Mutating a minibinder against a DUF503 domain-containing protein

The target is a DUF503 domain-containing protein from a Deltaproteobacteria bacterium.

Target sequence: MVIGTLKVQVRIEGSRSLKDKRRVLKSVKDRISNMNIATAEVEDQELWQVSTLGFATVSNDPGHANSTMDHLMNLLMRHPGMDIVDSHLEIVHL

Starting binder sequence: MSSSSAERRARMRSRRRKFKTLMKLLRKIFGGNPELDEFEAKYNALFDQFEKANEGTLEEIEKEIDSLDKEFVEQVREMQKEKQ

Computed backbone of the complex, before any changes:
């Protein structure tokens, strides 16, 4: 059993309000809704153009956890209107 | 393949740091959760016991932490199902 985690800081240059930011974050959440990933904004809630997102997934297979997180990173890197500033991936074996 | 006491303590310090980082992130993702509070208390008690223990008892405490890991993962799996 493993817990895969990803923490990503993103910049949303086009955002002019918290409402604008929330719209972009909701579109990310919707796109990953079938990926067995729990997510939330974990830092920078008060900022209009920056967000730190946390993601977690539990899997029986470290390879599956890695594939899930790789797919997630690719989705985030390609998401329109959002740029990745920093990321930290960890696969925790328990 | 035996580990020295110093090596065992160094590995446990690293393990404690990884748990702390993981728990901090999980609390932000899943929100306040009494089950996570209970696990964190149990882990901290065992990590503290390990730090203070004599060489003869380190392995026993480590095995208790290993057992707690299995319970913890199942709790996180249940929380993930509920959030989905």
């Amino acid at each position: 059993m493993v817990i895969g985690t990803l923490k990503v800081q993103v910049r949303i240059e086009g955002s002019r309000s918290l409402k604008d930011k929330r719209r972009v974050l909701k579109s990310v959440k919707d796109r990953i809704s079938n990926m067995n990933i729990a997510t939330a904004e974990v830092e920078d809630q008060e900022l209009w153009q920056v967000s730190t997102l946390g993601f977690a997934t539990v899997s029986n297979d470290p390879g599956h956890a890695n594939s899930t997180m790789d797919h997630l990173m690719n989705l985030l890197m390609r998401h329109p209107g959002m740029d990745i500033v920093d990321s930290h991936l960890e696969i925790v074996h328990l | 393949m035996s580990s020295s006491s110093a090596e065992r303590r160094a590995r446990m310090r690293s393990r404690r740091r990884k748990f702390k980082t993981l728990m901090k992130l999980l609390r932000k993702i899943f929100g306040g959760n009494p089950e996570l509070d209970e696990f964190e208390a149990k882990y901290n008690a065992l990590f503290d016991q390990f730090e203070k223990a004599n060489e003869g008892t380190l392995e026993e405490i480590e095995k208790e932490i290993d057992s707690l890991d299995k319970e913890f993962v199942e709790q996180v799996r249940e929380m993930q199902k509920e959030k989905q």

All structures and binding changes described here are computational predictions, not experimental observations.

Round 1. What does Arg77→Glu do in the third helix of the starting binder?

Prediction: It weakens binding greatly. Arg77 lies against the target's Met1 and Val58 and hydrogen-bonds to its Asn60, whereas the mutant cannot be placed on the target reliably. A negative charge may be poorly tolerated here. The starting design remains the running best.

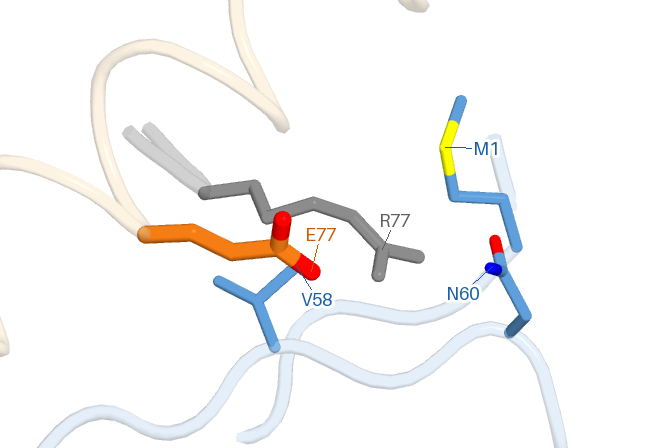
Arg77→Glu near target Met1, Val58 and Asn60, with the old side chain gray, the new one orange and target residues blue. Throughout, dashed lines are the polar contacts of just the one model drawn; only those that persist from model to model count as bonds in the text.

Round 2. How does the binder fare with Phe72→Met and Arg77→Tyr, both in the third helix?

Prediction: Binding is much weaker, and the pair is dropped. Phe72 only grazes the target's Ile3 and Leu94, while Arg77 reaches its Met1, Val58 and Asn60. The mutant has no dependable bound structure, and this round cannot separate the two effects.

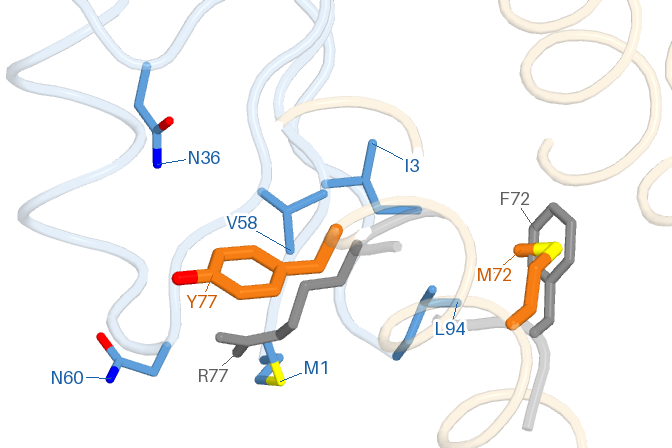
Phe72→Met and Arg77→Tyr with target Met1, Ile3, Val58, Asn60 and Leu94.

Round 3. What about Phe72→Met alone?

Prediction: This also weakens binding sharply, leaving the binder's placement uncertain, so Phe72 stays. Met72 could account for the previous result without any help from Tyr77. The faint contacts of Phe72 with target Ile3 and Leu94 hardly explain so large a loss; its rigid ring may support the binder's own fold in a way flexible methionine cannot.

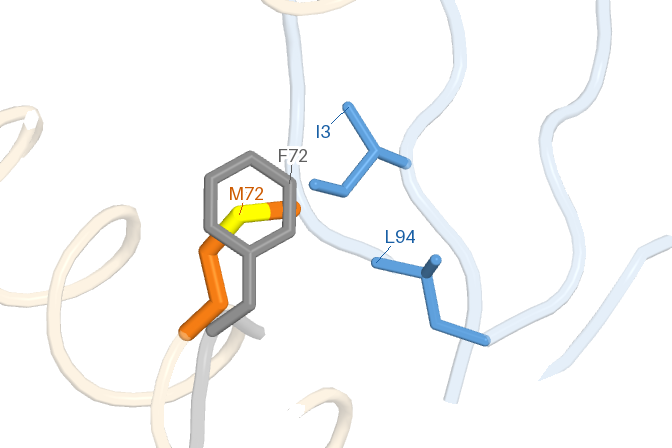
Phe72→Met beside target Ile3 and Leu94.

Round 4. What follows from Leu26→Tyr in the first helix together with Asp69→Tyr in the third?

Prediction: A large drop in binding follows, and neither is kept. Leu26 just brushes the target's Ala56, and Asp69 rests against its Leu94. No trustworthy complex emerges with the tyrosines. Either larger side chain might be hard to accommodate, but the pair does not reveal which.

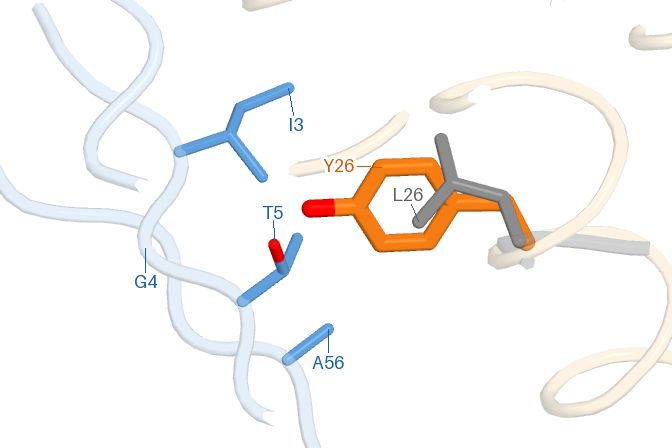
Leu26→Tyr, overlaid on the earlier design's pose, with target Ile3, Gly4, Thr5 and Ala56.

Round 5. How does Lys83→Tyr, at the end of the third helix, affect binding?

Prediction: It weakens binding, and the running best is unchanged. Tyr83 keeps the lysine's contact with target Ala38 and adds a hydrogen bond to the backbone of target Thr39. However, binder Arg77 loses touch with target Val58, and binder Gln80 with target Thr57. The ring may shift the helix enough to cost more than the new bond provides.

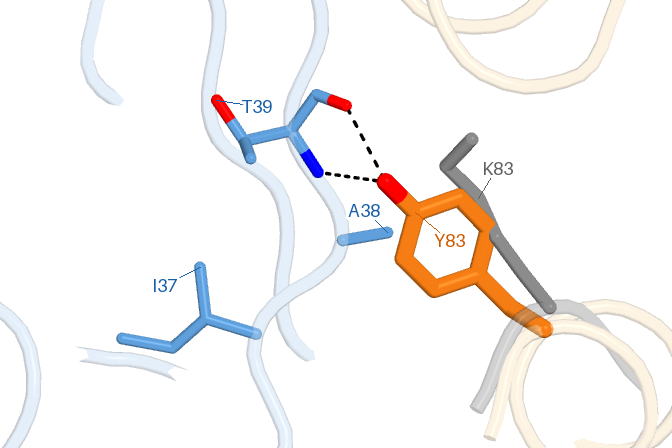
Lys83→Tyr beside target Ile37, Ala38 and Thr39.

Round 6. What happens when Lys18→Leu in the first helix accompanies Lys83→Arg?

Prediction: Binding weakens severely, so both lysines stay. Lys18 has no lasting contact with the target, and Lys83 touches its Ala38. The mutant's position on the target is unresolved. These contacts do not explain the loss, and neither mutation can be singled out.

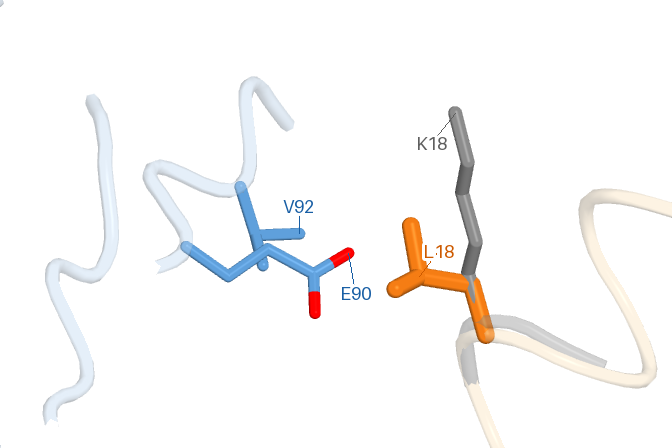
Lys18→Leu, overlaid on the earlier design's pose, near target Glu90 and Val92.

Round 7. What is the effect of Leu22→Pro in the first helix combined with Arg77→Leu?

Prediction: The combination weakens binding and is set aside. Leu22 covers target Ile3 and Val92, but proline reaches only Val92. Leu77 retains target Val58 while giving up Met1 and the hydrogen bond to Asn60.

Elsewhere, binder Val76 loses target Ile3 as binder Phe72 settles against it. Binder Ile29 gains target Ala56, and binder Lys83 bonds to the target's Thr39 backbone. Proline tends to disturb helices, which makes it a plausible cause, though its effect is not isolated.

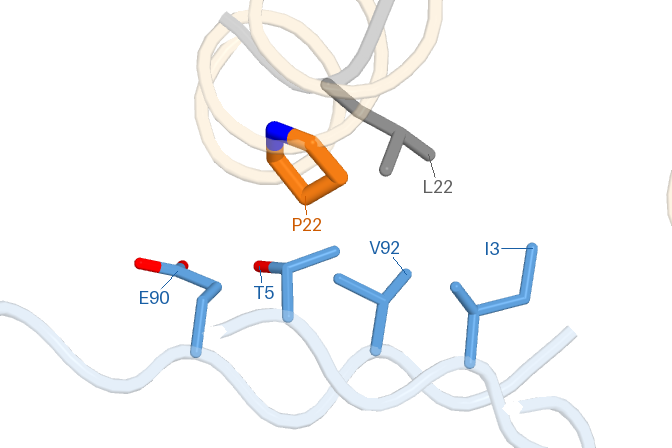
Leu22→Pro with target Ile3, Thr5, Glu90 and Val92.

Round 8. How do Val73→Ala and Glu78→Arg, both in the third helix, change things?

Prediction: Together they strengthen binding, and this design becomes the running best. Val73 touches target Met1 and Leu94, while the smaller alanine touches only Met1. Position 78 makes no sustained target contact before or after. Farther along, binder Lys83 now lies against target Thr39 and hydrogen-bonds to its backbone.

Less bulk at 73 may let the helix sit better, or the charge reversal at 78 may help indirectly. The credit belongs to the pair, and both are carried forward.

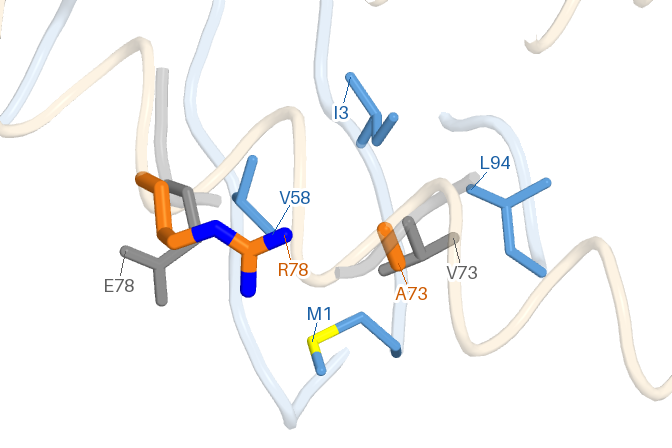
Val73→Ala and Glu78→Arg with target Met1, Ile3, Val58 and Leu94.

Round 9. What does Gln80→Arg, late in the third helix, do to the new running best?

Prediction: It weakens binding drastically and is discarded. Gln80 hydrogen-bonds to the target's backbone at Asn36 and Val58 and to the Asn36 side chain, while nestling against Asn36, Ala38 and Thr57. With arginine, no convincing bound arrangement appears. Glutamine's amide both donates and accepts hydrogen bonds, so the longer, donor-only arginine probably cannot reproduce this network.

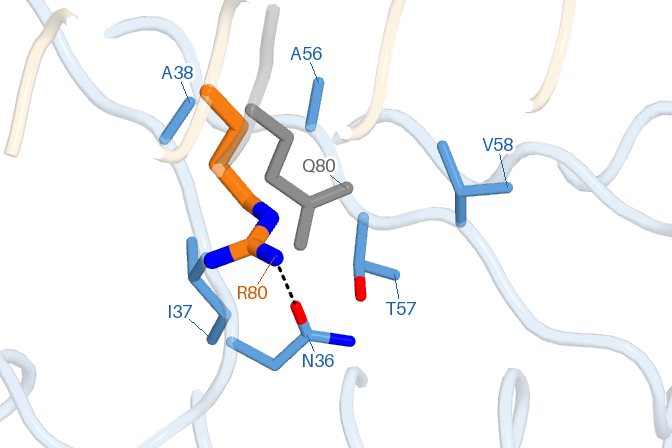
Gln80→Arg among target Asn36, Ala38, Thr57 and Val58.

Round 10. How does the running best respond to Ala73→Met with Arg77→Tyr?

Prediction: Its binding becomes far weaker, and the pair is not kept. Met73 extends beyond alanine's contact with target Met1 to reach Val2, Ile3 and Leu94. Tyr77 holds on to target Val58 but loses Met1 and Asn60. Binder Lys83 also loses its hold on target Thr39, hydrogen bond included. Added bulk at either position may displace the end of the helix, so broader local contact is no guarantee of a gain.

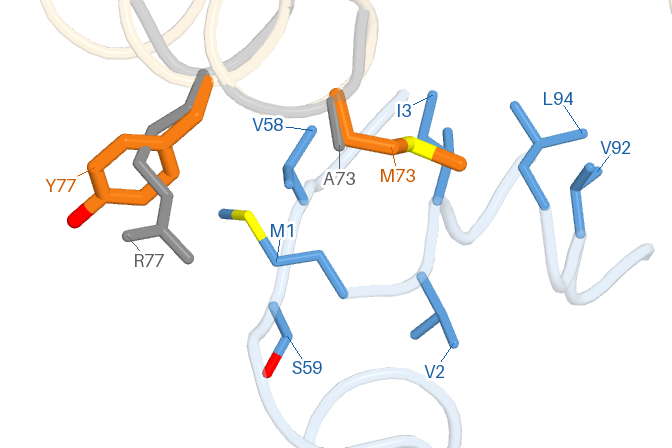
Ala73→Met and Arg77→Tyr with target Met1, Val2, Ile3, Val58 and Leu94.

Round 11. What comes of Leu26→Met and Lys28→Glu in the first helix?

Prediction: Binding falls steeply, with no reliable structure for the complex, and the running best stands. Leu26 only skims target Ala56. Lys28 lies against target Val42 and forms a salt bridge with target Glu43, although the target's positively charged Lys7 is also close. Glutamate would turn that salt bridge into repulsion, a likely cause, but Met26 may contribute.

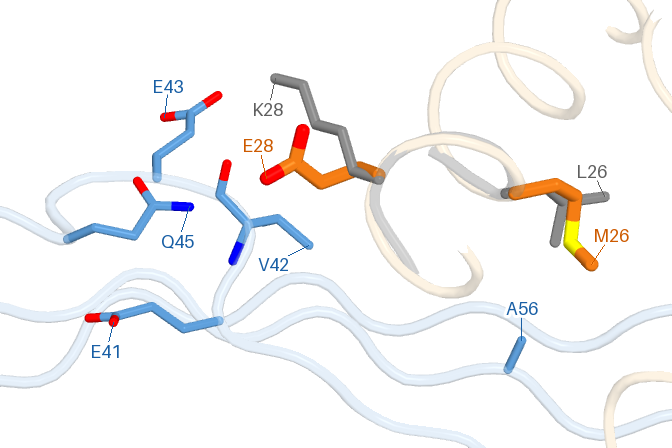
Leu26→Met and Lys28→Glu, overlaid on the earlier design's pose, with target Val42, Glu43 and Ala56.

Round 12. What does Leu25→Gln do in the same helix?

Prediction: It weakens binding substantially, so Leu25 stays. Both side chains touch Thr5 on a target strand, and binder Ile29 even gains contact with target Ala56. The contacts alone do not explain the result. A polar amide may be a poor substitute for leucine's nonpolar surface where it is pressed against the target.

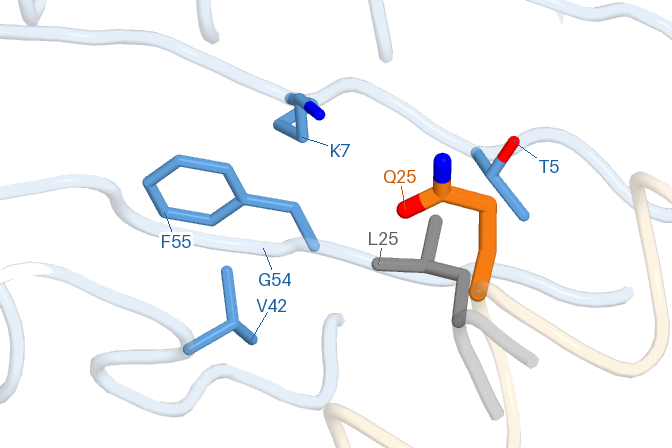
Leu25→Gln with target Thr5, Lys7, Val42, Gly54 and Phe55.

Round 13. What is the result of Arg77→Lys?

Prediction: Binding is essentially unchanged, and the running best keeps its arginine. Lysine preserves the positive charge and the contact with target Val58, but loses target Met1 and the hydrogen bond to Asn60. Binder Lys28 also no longer sits near the like charge of target Lys7. The lost contacts appear to contribute little on balance.

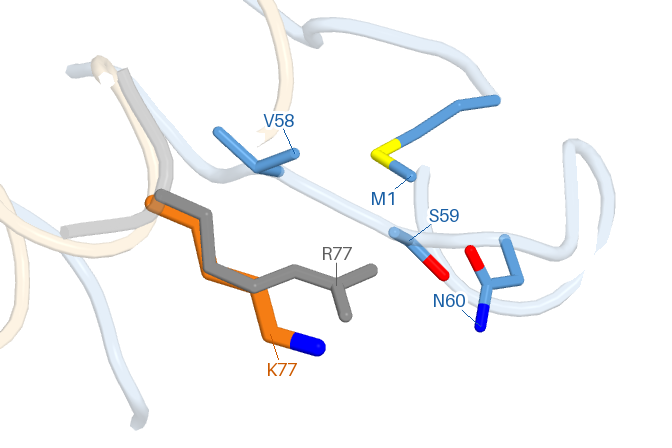
Arg77→Lys beside target Met1, Val58, Ser59 and Asn60.

Round 14. How does Lys28→Tyr fare?

Prediction: It weakens binding markedly and is not adopted. Lysine offers a hydrocarbon stem to target Val42 and a charged tip to target Glu43; with tyrosine, the binding arrangement becomes uncertain. Both replacements at 28 remove the positive charge, which suggests that the salt bridge matters despite the nearby target Lys7.

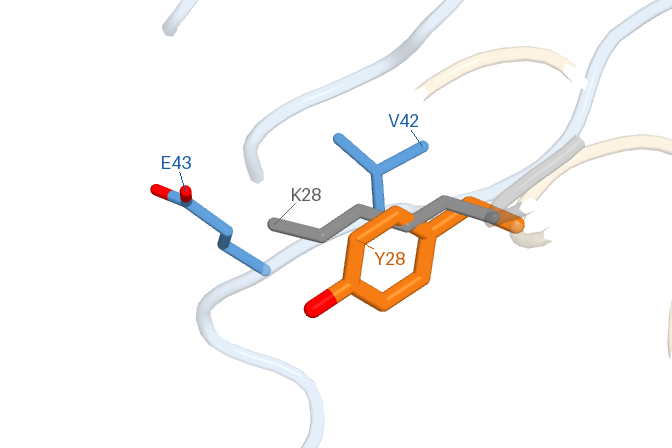
Lys28→Tyr beside target Val42 and Glu43.

Round 15. What does Leu26→Tyr do on its own?

Prediction: The loss of binding is large, again without a credible complex, and Leu26 is retained. Its light touch on target Ala56 explains little. Since the tyrosine and methionine variants all fare badly, leucine's shape may suit a tight space or the binder's core. Tyr26 could also account for round 4, leaving the effect of Tyr69 unknown.

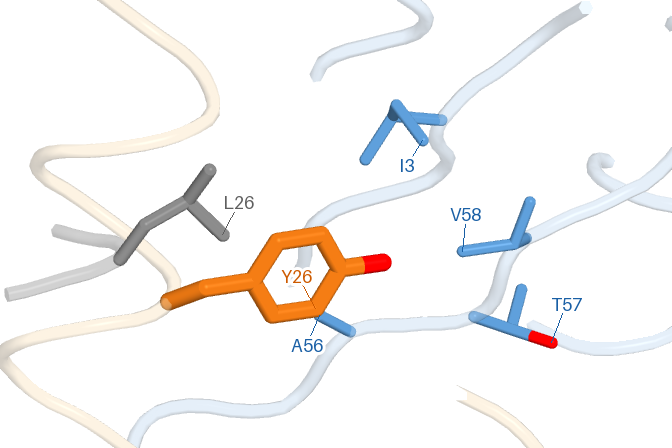
Leu26→Tyr with target Ile3, Ala56, Thr57 and Val58.

Round 16. What happens with Leu25→Thr?

Prediction: Binding weakens greatly, and the running best holds. As with glutamine, the contact with target Thr5 survives and binder Ile29 picks up target Ala56. Two polar replacements of different sizes give similar results, which points to a need for leucine's hydrophobic bulk. Threonine is also less comfortable in a helix.

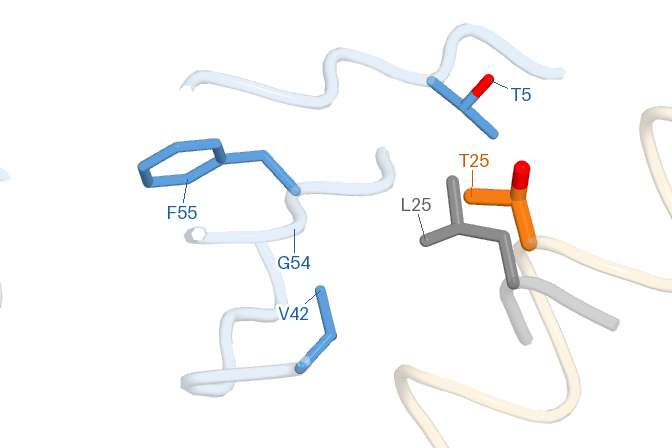
Leu25→Thr with target Thr5, Val42, Gly54 and Phe55.

Round 17. How does Arg77→Ala compare with the running best?

Prediction: It leaves binding about the same and is not carried forward. Like lysine, alanine keeps target Val58 and loses Met1 and Asn60, while binder Lys28 is again clear of target Lys7. Neither a long side chain nor a positive charge seems necessary at 77. The loss in round 1, on the starting design, therefore more likely reflects adding an acid than removing arginine.

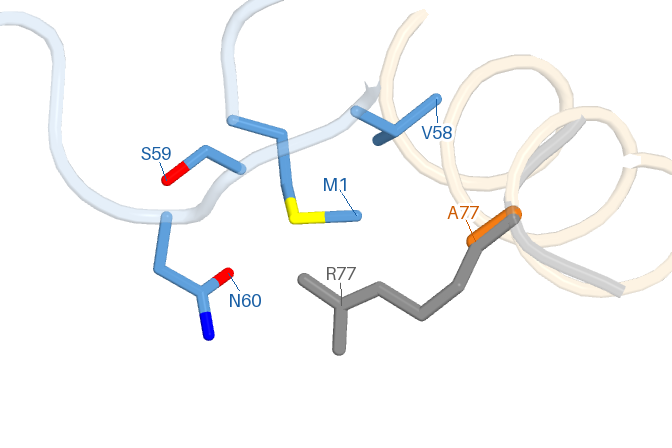
Arg77→Ala beside target Met1, Val58, Ser59 and Asn60.

Round 18. What does Asp69→Trp do in the third helix?

Prediction: It strengthens binding greatly and gives a new running best. Aspartate touches only target Leu94. Tryptophan spreads over the target's Val2, Ile3, Val92, His93 and Leu94, and hydrogen-bonds to the backbone of its Met1. Binder Phe19 and Tyr43 now also meet target Leu94, and binder Ala73 reaches target Ile3.

The two ends of the target chain meet here in a largely hydrophobic patch. A broad indole ring with a hydrogen-bond donor probably suits it much better than a small, charged carboxylate.

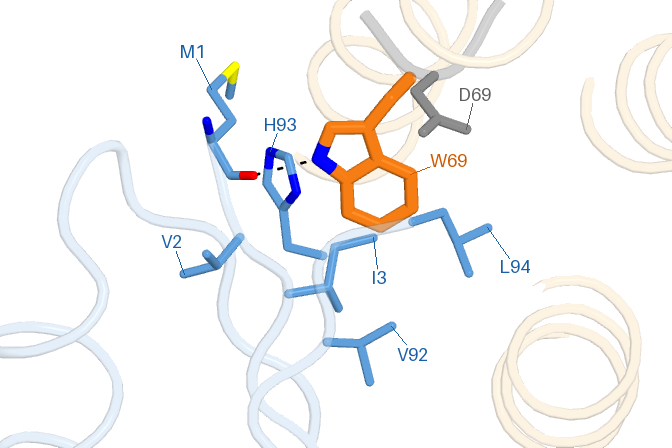
Asp69→Trp with target Met1, Val2, Ile3, Val92, His93 and Leu94.

The best design overall carries Asp69→Trp, Val73→Ala and Glu78→Arg. Its interface is modelled with confidence, and it is predicted to bind far more strongly than the starting design.

Final binder sequence: MSSSSAERRARMRSRRRKFKTLMKLLRKIFGGNPELDEFEAKYNALFDQFEKANEGTLEEIEKEIDSLWKEFAEQVRRMQKEKQ

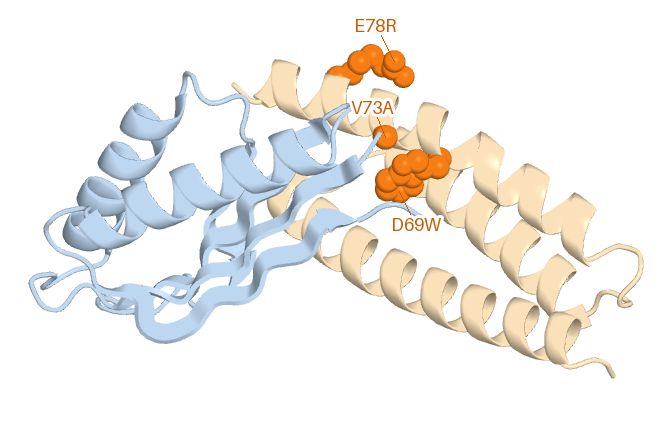
The whole final complex, with the target pale blue, the binder pale orange and side chains that differ from the start shown as orange spheres.

For this target, the predictions favor hydrophobic cover over the chain ends and neighboring strands. Tryptophan at binder position 69 is the clearest gain, joined around target Ile3 and Leu94 by the binder's Phe19, Leu22, Tyr43, Phe72, Ala73 and Val76. Alanine at 73 and arginine at 78 are supported only as a pair. On the first helix, the predictions favor leucine at 25, against target Thr5, and at 26. Binder Ile29 and Phe30 also lie on the target's strands, though neither was varied.

The favored polar contacts are binder Lys28 paired with target Glu43, binder Gln80 bonded to target Asn36 and Val58, and binder Lys83 at the target's Thr39 backbone. Binder position 77 is more forgiving, accepting arginine, lysine or alanine. The predictions argue against polar residues at 25, tyrosine at 26, 28 or 83, methionine at 72, glutamate at 77 and arginine at 80. Proline at 22, glutamate at 28 and extra bulk at 73 are also suspect, although each was tried only alongside another mutation.